Our target is a DUF59 domain-containing protein from unclassified Candidatus Peregrinibacteria, possibly a single domain of it.

The target sequence: MPAKKTKTSKAKKEFPRPKAQRTEPYWKELNKVIDPELNIGLVDLGLIYDIDVRKDGSAVVVMTLTTPSCPVGPQLISDVEDKMLLQKDIKKVCTEIVWDPFWSDEMVDPAIKAMIWGD

The starting nanobody, numbered sequentially along its chain: QVQLVESGGGLVRTGGSLRLSCAASGSLGNHKYFKWYRQAPGLQREWIATIKSPDGIRYASSVEGRFTGSRENEETVYLYLNNLEPEDTAVYYCEVLDRRTHEDYWGQGTQVTVSS

Predicted starting complex, target first:
């Protein structure tokens, strides 16, 4: 299943990054940030699209919000950055808010989606 | 100019406890993250804890359960070292990361020596 050699490529621009490719420990940590409207972790909710950590300890978290006018957006961004800066290897964090693709309920973790919609 | 001063190190027997402190000169505000490291002779520096707020503390697995961090105020954090072992012997130092400027500041370190 894993390739014979580790490869990082800028040509991979699939957002949200597929769950099978989320090998870093930061995904579990960012899922501890809870959306206060839905009471769901941001990774389970599908709001974290990518986490890119460089060797110098700089990190970019690519994320979105459920709407552009989300009133809790600034707090969520702050919480994401706080969670990252607590990590061993992180010295600097930036968030990139993106709208392509727009968030939809298709991005919610399937188990959580079943709970929310009564499946 | 920010200056960091660590203190509280010393000689202690196995099983003993110490409280280290890291104090920054001047208020750095609420955008600061305090990180604790240690370095034993001949080894690489080891991260051991990050302290932001009472609920924002993370520990290295090697010290979790034995070391406890706390933030006294905007300028000072503590690291309580409990149940010390000879392997905890090292120079302990703190780093302050300024979230807004992305600059970091380091103290000169405090020696902890654990005798058997």
């Amino acid at each position: 299943m894993p390739a014979k050699k580790t490869k990082t490529s800028k040509a991979k621009k699939e957002f949200p990054r597929p769950k099978a490719q989320r090998t870093e420990p930061y995904w579990k940590e960012l899922n501890k940030v809870i959306d206060p409207e839905l009471n769901i972790g941001l990774v389970d909710l599908g709001l974290i699209y990518d986490i890119d950590v460089r060797k110098d300890g700089s990190a970019v978290v690519v994320m979105t919000l459920t709407t552009p006018s989300c009133p809790v957006g600034p707090q969520l961004i702050s919480d994401v950055e706080d969670k990252m800066l607590l990590q061993k290897d992180i010295k600097k964090v930036c968030t990139e808010i993106v709208w392509d693709p727009f968030w939809s309920d298709e991005m919610v973790d399937p188990a959580i989606k079943a709970m929310i919609w009564g499946d | 100019q920010v200056q960091l001063v660590e203190s509280g190190g010393g000689l202690v027997r196995t099983g003993g406890s110490l409280r280290l402190s890291c104090a920054a000169s001047g208020s750095l505000g609420n955008h600061k993250y305090f990180k604790w490291y240690r370095q034993a002779p001949g080894l690489q520096r080891e991260w051991i804890a990050t302290i932001k707020s009472p609920d924002g503390i993370r520990y290295a697995s090697s010290v979790e359960g034995r070391f406890t961090g706390s933030r006294e105020n905007e300028e000072t954090v503590y690291l309580y070292l409990n149940n010390l072992e000879p392997e905890d012997t090292a120079v302990y130092y703190c780093e302050v990361l300024d979230r807004r400027t992305h600059e970091d500041y380091w103290g000169q370190g405090t020696q902890v020596t654990v005798s058997s």

All structures and binding effects here are predictions, not measurements, and they may be mistaken.

We began with R58E, in the nanobody's CDR2, and it came out behind the starting design in the prediction. The mutation turned a positive charge negative. Neither version could be placed reliably on the target, so there were no contacts to explain the loss, and the starting design remained the current lead.

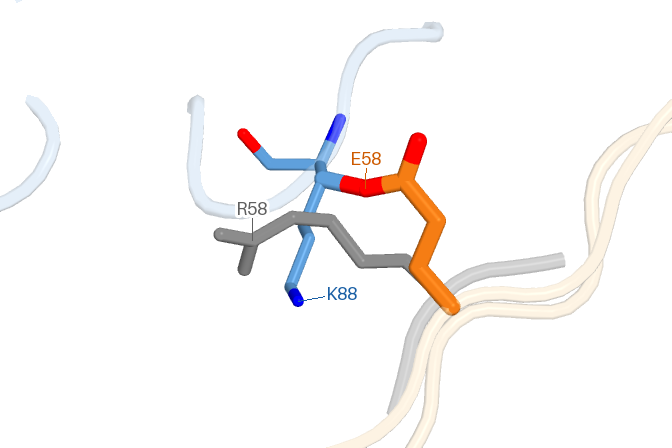
R58E near target K88, with the old binder laid onto the new pose; in these close-ups the old side chain is gray, the new one orange and target residues blue. These views use one predicted model apiece and draw its polar contacts as dashes; the text follows the consensus of the predictions, so the two can differ.

Round two tried G56I, also in CDR2, which fell behind in the prediction. Isoleucine adds bulk and restricts a backbone that glycine leaves flexible, but with no dependable pose on either side, we could not tell whether that mattered.

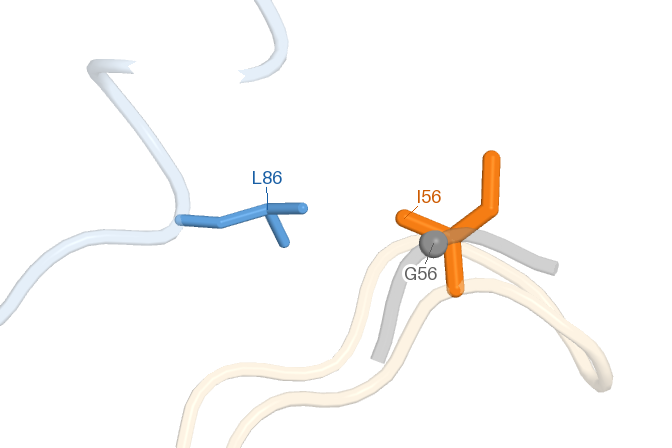
G56I, shown with target L86.

Next was K35Q in CDR1, and the prediction put it behind the current lead. A charged amine became a shorter, neutral amide. The nanobody's position stayed uncertain, leaving the cause open.

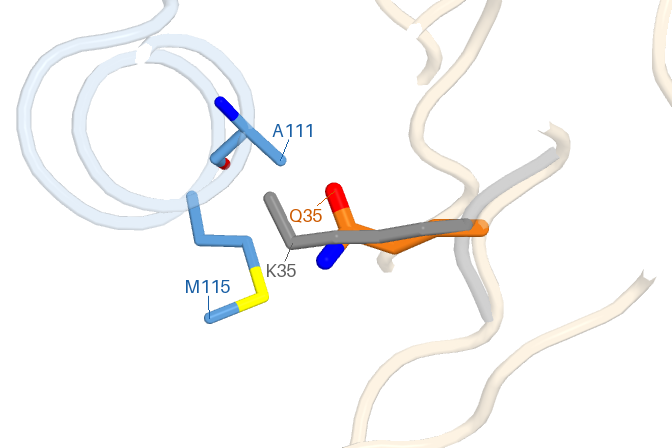
K35Q with target A111 and M115, the old binder laid onto the new pose.

In CDR3, R99Y came out behind in the prediction as well. Trading a flexible cation for an aromatic ring gave us no trustworthy interface to interpret, so the starting sequence stayed in place.

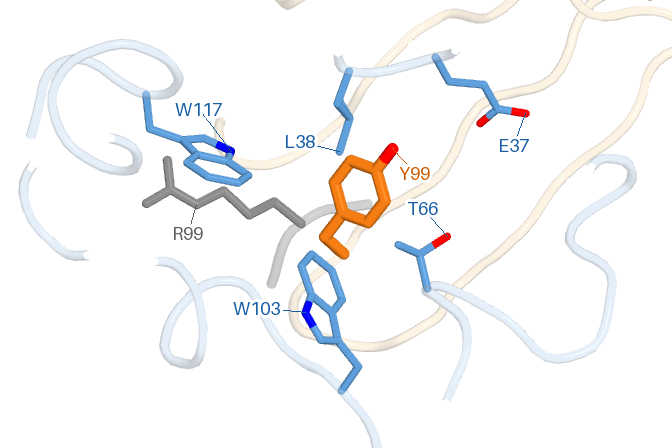
R99Y with target E37, L38, T66, W103 and W117, the old binder laid onto the new pose.

Round five made the CDR1 mutation Y33F, which came out ahead in the prediction. Where the tyrosine version had no settled position, the nanobody now docked with confidence, and F33 lay against D82, L85 and L86 on a target helix. The two side chains differ only by a hydroxyl. A plausible reading is that this leucine patch preferred a plain hydrophobic ring to one with a polar tip to bury. We carried F33 forward.

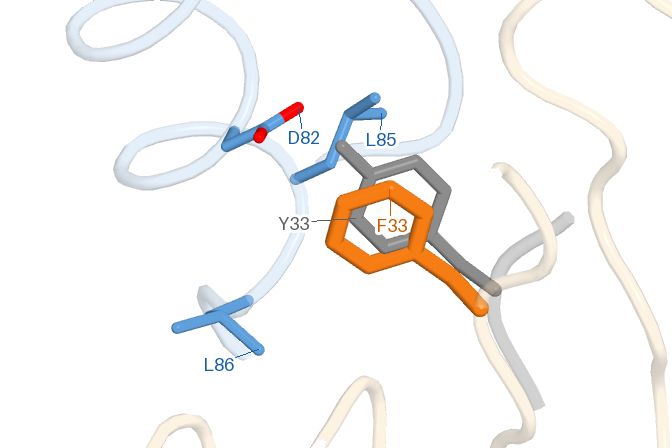
Y33F beside target D82, L85 and L86.

On that new lead, R58Y came out far behind in the prediction. The nanobody's R58 had formed a salt bridge with target E29, hydrogen-bonded to Q87 and rested against L86. With tyrosine, the pose became unreliable. A ring can cover a leucine, but it offers no positive charge to a glutamate, and that probably cost it here.

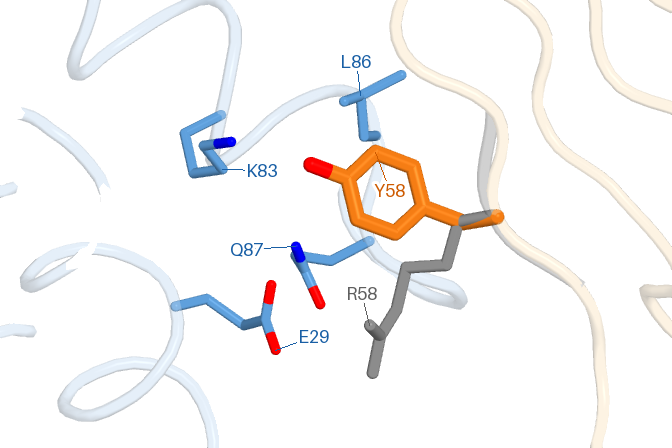
R58Y with target E29, K83, L86 and Q87, the variant laid onto the earlier pose.

Round seven combined F33R, K35V and R99K, and the prediction left the trio far behind. In the current lead, F33 covered the target's leucines, K35 hydrogen-bonded to the backbone of target L85, Q87 and I90, and R99 formed salt bridges with target E81 and D82. The variant had no clear docking position. Valine cannot make those side-chain hydrogen bonds, and arginine is a poor match for leucines, but this round could not separate the mutations.

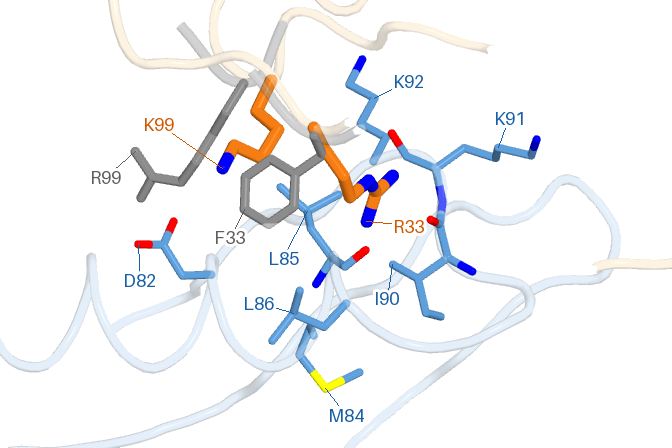
R99K and F33R among target D82, L85, L86, I90 and K91, the variant laid onto the earlier pose.

Then came F33V alone, which finished far behind in the prediction. The phenyl ring had spanned target D82, L85 and L86, whereas valine yielded no convincing complex. Being hydrophobic was evidently not enough; the short, branched side chain probably could not cover the same surface.

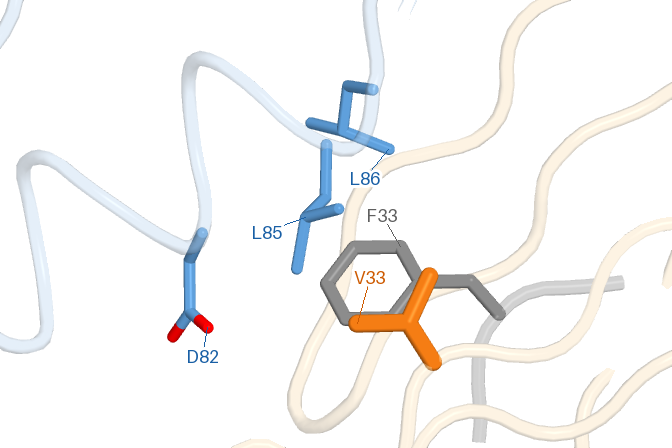
F33V beside target D82, L85 and L86.

Round nine returned to R58E, now with F33 present, and it came out far behind in the prediction. This time we had contacts to reason from. Glutamate put a negative charge where arginine had paired with target E29, likely replacing attraction with repulsion, and the well-defined pose was lost.

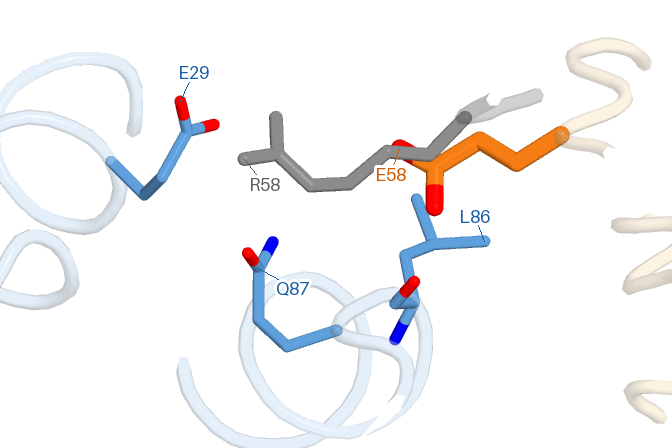
R58E with target E29, L86 and Q87.

F33W, R58Q and R99E went in together and landed far behind in the prediction. The nanobody no longer held a definite position. Tryptophan enlarged the ring over the target's leucines, glutamine removed the charge facing target E29, and glutamate reversed the charge facing target E81 and D82. Any of these could have hurt.

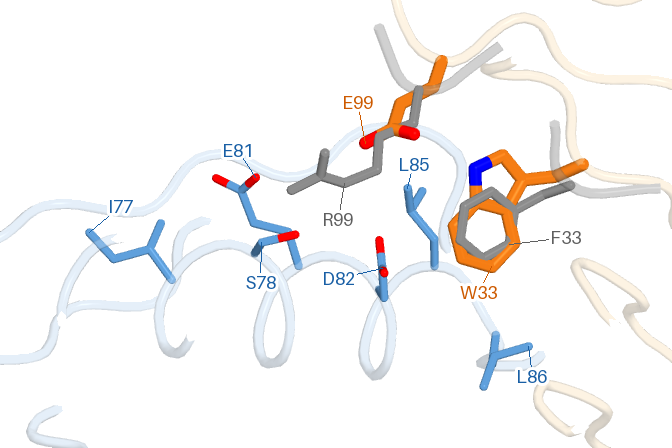
R99E and F33W with target S78, E81, D82, L85 and L86.

Round eleven brought K52R, G56V and R99Y, a set the prediction placed far behind the current lead. In CDR2, K52 had formed a salt bridge with target D82, while G56 only grazed target L86. Arginine kept the charge at 52, valine added bulk at 56, and tyrosine gave up the charge at 99. No reliable pose remained, and we could not single out a cause.

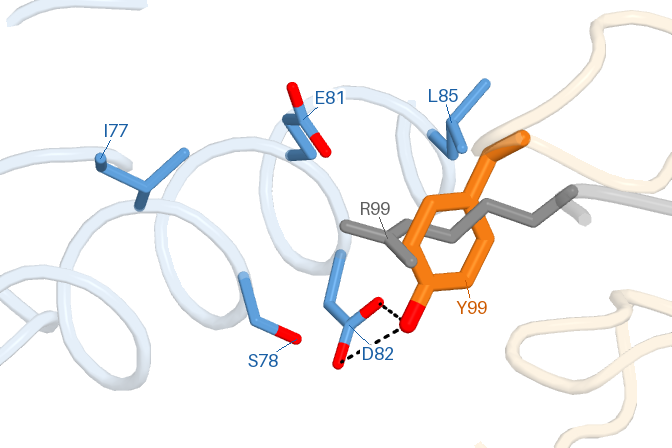
R99Y with target I77, S78, E81, D82 and L85.

With T50Y, in CDR2, the design came out far behind in the prediction. The small threonine had both touched target L86 and hydrogen-bonded to its backbone. Tyrosine also has a hydroxyl, but at the far end of a large ring. It probably could not fit so close to the helix, and the docking became uncertain.

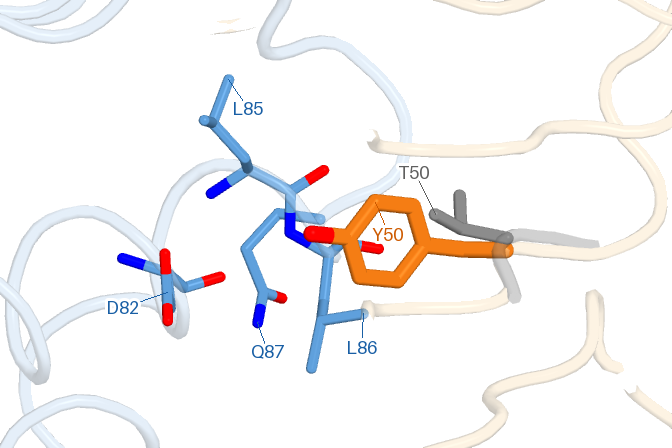
T50Y with target D82, L85, L86 and Q87, the variant laid onto the earlier pose.

Round thirteen tested L97I in CDR3, and it moved ahead in the prediction. Both leucine and isoleucine leaned on K91, in a target loop, so the contacts did not explain the gain. Branching nearer the backbone may have improved the fit or steadied CDR3. I97 joined F33 in the current lead.

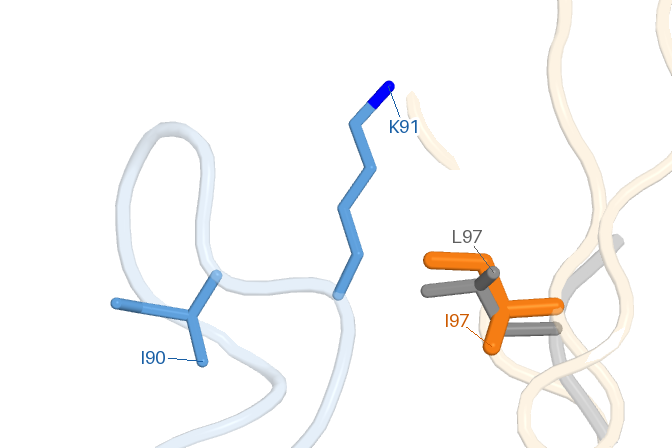
L97I next to target I90 and K91.

At the same position, I97D dropped far behind in the prediction. An aspartate might seem a natural partner for target K91, yet the isoleucine's contact gave way to an unresolved pose. Lysine has a long hydrocarbon stem beneath its charge, and position 97 seemed to need a nonpolar side chain to lie along it.

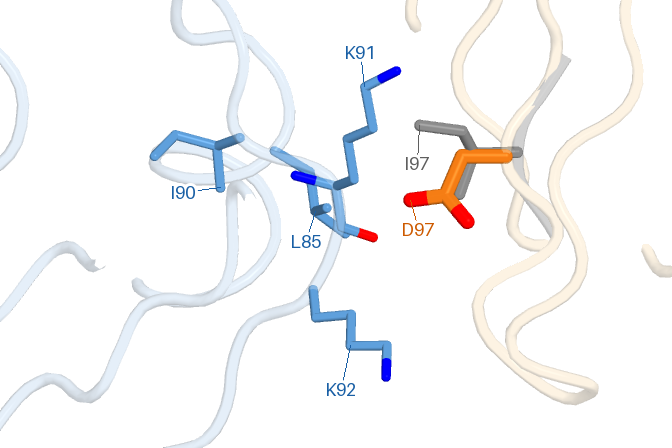
I97D with target L85, I90, K91 and K92, the variant laid onto the earlier pose.

R99N, in round fifteen, came out about level in the prediction. Arginine had made salt bridges with target E81 and D82 and a hydrogen bond to the backbone of S78. Asparagine instead touched target L85 and V93 and hydrogen-bonded to the V93 backbone. The new contacts apparently offset the old, suggesting that a positive charge here was not essential. The current lead kept R99.

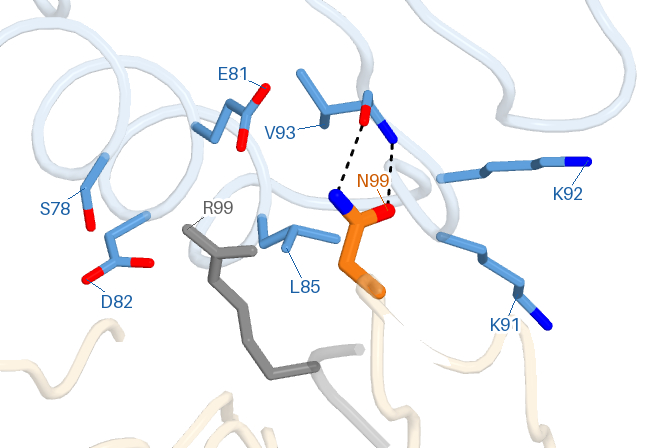
R99N with target S78, E81, D82, L85 and V93.

We then tried R99K by itself, and the prediction put it ahead. Like arginine, lysine paired with target E81 and D82. It also hydrogen-bonded to S78, where arginine had bonded to the backbone, and lay against E81 and L85. Its slimmer side chain may have fitted more closely while keeping the charge pairing. K99 was carried forward, and the result suggested that the trouble in round seven lay with the accompanying mutations.

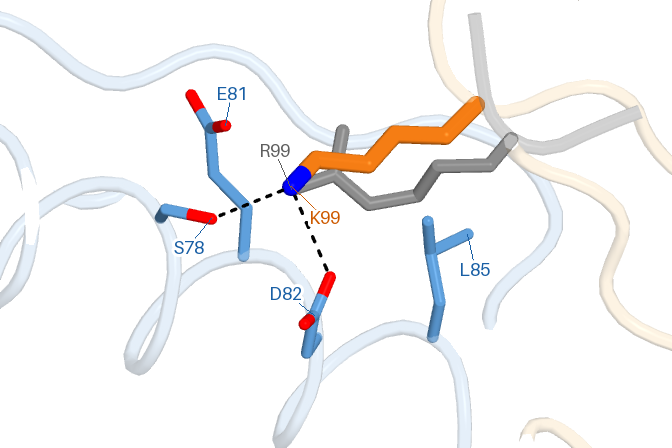
R99K with target S78, E81, D82 and L85.

Round seventeen, F33E, came out far behind in the prediction. The ring's contacts with target D82, L85 and L86 disappeared along with any credible pose. A carboxylate was probably doubly unsuitable, being costly to bury against leucines and repelled by the aspartate.

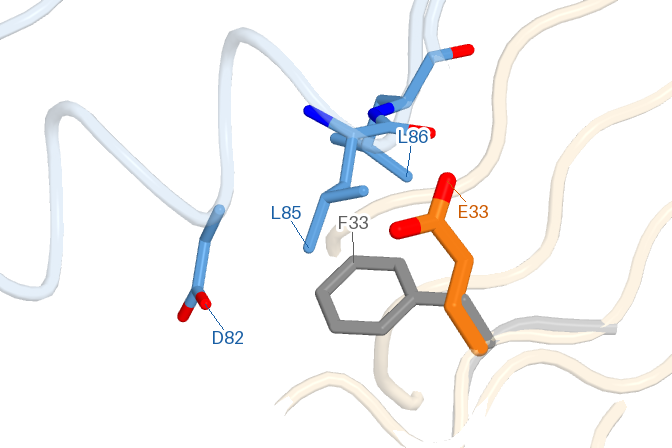
F33E with target D82, L85 and L86, the variant laid onto the earlier pose.

The opposite charge, F33R, also ended far behind in the prediction. Arginine could in principle have paired with target D82, but the nanobody again lacked a dependable placement. Together with tyrosine, valine and glutamate, this pointed to a need for a flat, nonpolar ring over the target's leucines.

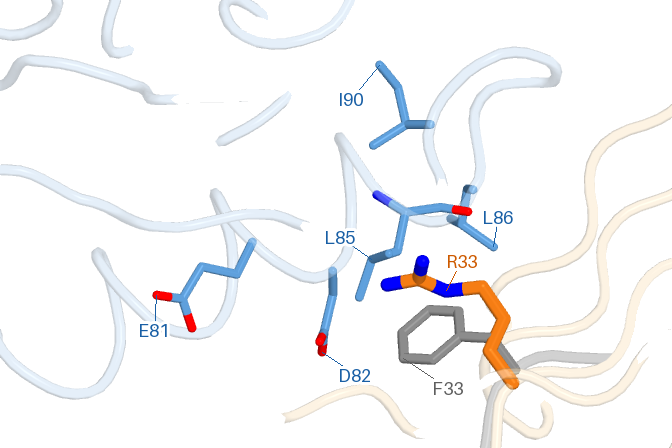
F33R with target E81, D82, L85, L86 and I90, the variant laid onto the earlier pose.

Round nineteen combined K52L and P54S in CDR2 with H102G in CDR3, and the set came out ahead in the prediction. Position 52 gave up its salt bridge with target D82, and the leucine sat against D82, L85 and L86. Position 54 had no consistent target contact before or after. H102 had rested on target K92, in a strand, whereas glycine only brushed K91 and K92.

The surrounding contacts shifted too. The nanobody's F33 left target D82 and L86 and reached K91, while K35 added a hydrogen bond to the backbone of target K88. Its D104 gained a salt bridge with target K91, and its E95 lost some close contact with that lysine. Better coverage of the leucine patch is a reasonable explanation, but no mutation was isolated, so none can take the credit. All three were kept.

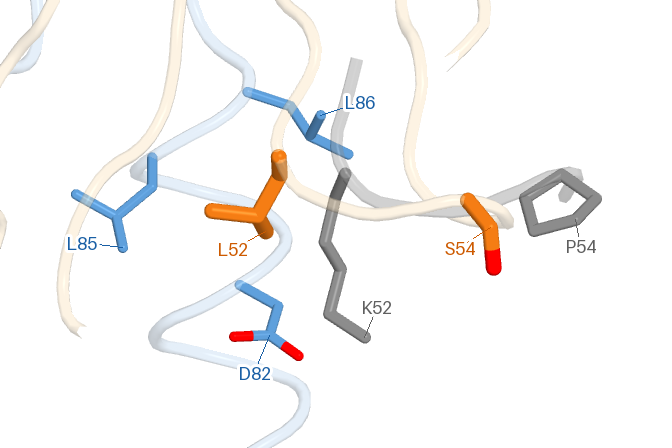
K52L and P54S, shown with target D82, L85 and L86.

That gave the best design overall, carrying Y33F, K52L, P54S, L97I, R99K and H102G. It came out far ahead of the start in the prediction, with a confidently modelled interface.

Its sequence: QVQLVESGGGLVRTGGSLRLSCAASGSLGNHKFFKWYRQAPGLQREWIATILSSDGIRYASSVEGRFTGSRENEETVYLYLNNLEPEDTAVYYCEVIDKRTGEDYWGQGTQVTVSS

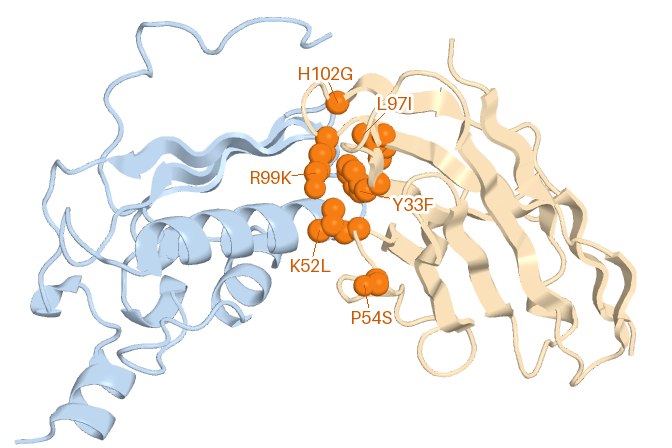
The whole final complex, with the target pale blue, the nanobody pale orange and the side chains that differ from the start as orange spheres.

So what does this target want from a binder? The predictions favor nonpolar cover for its helical L85 and L86. In the final model, the nanobody's F33 and L52 supplied it, helped by the small T50, which also hydrogen-bonded to the L86 backbone. At position 99, lysine was preferred, although its only remaining contact in that model was with target L85.

Around this patch, the predictions favor well-placed polar partners. The nanobody's R58 paired with target E29, and its K35 hydrogen-bonded to the backbone of target L85, Q87, K88 and I90, while framework W47 lay against K88. Target K91 took both kinds of chemistry, with nonpolar contact from I97 and F33 and salt bridges from E95 and D104.

The predictions argue against a charge, a short side chain or tyrosine's hydroxyl at nanobody position 33, a bulky ring at 50, loss of the positive charge at 58, and an acid at 97. A nearby opposite charge on the target was not reason enough to give up a nonpolar contact.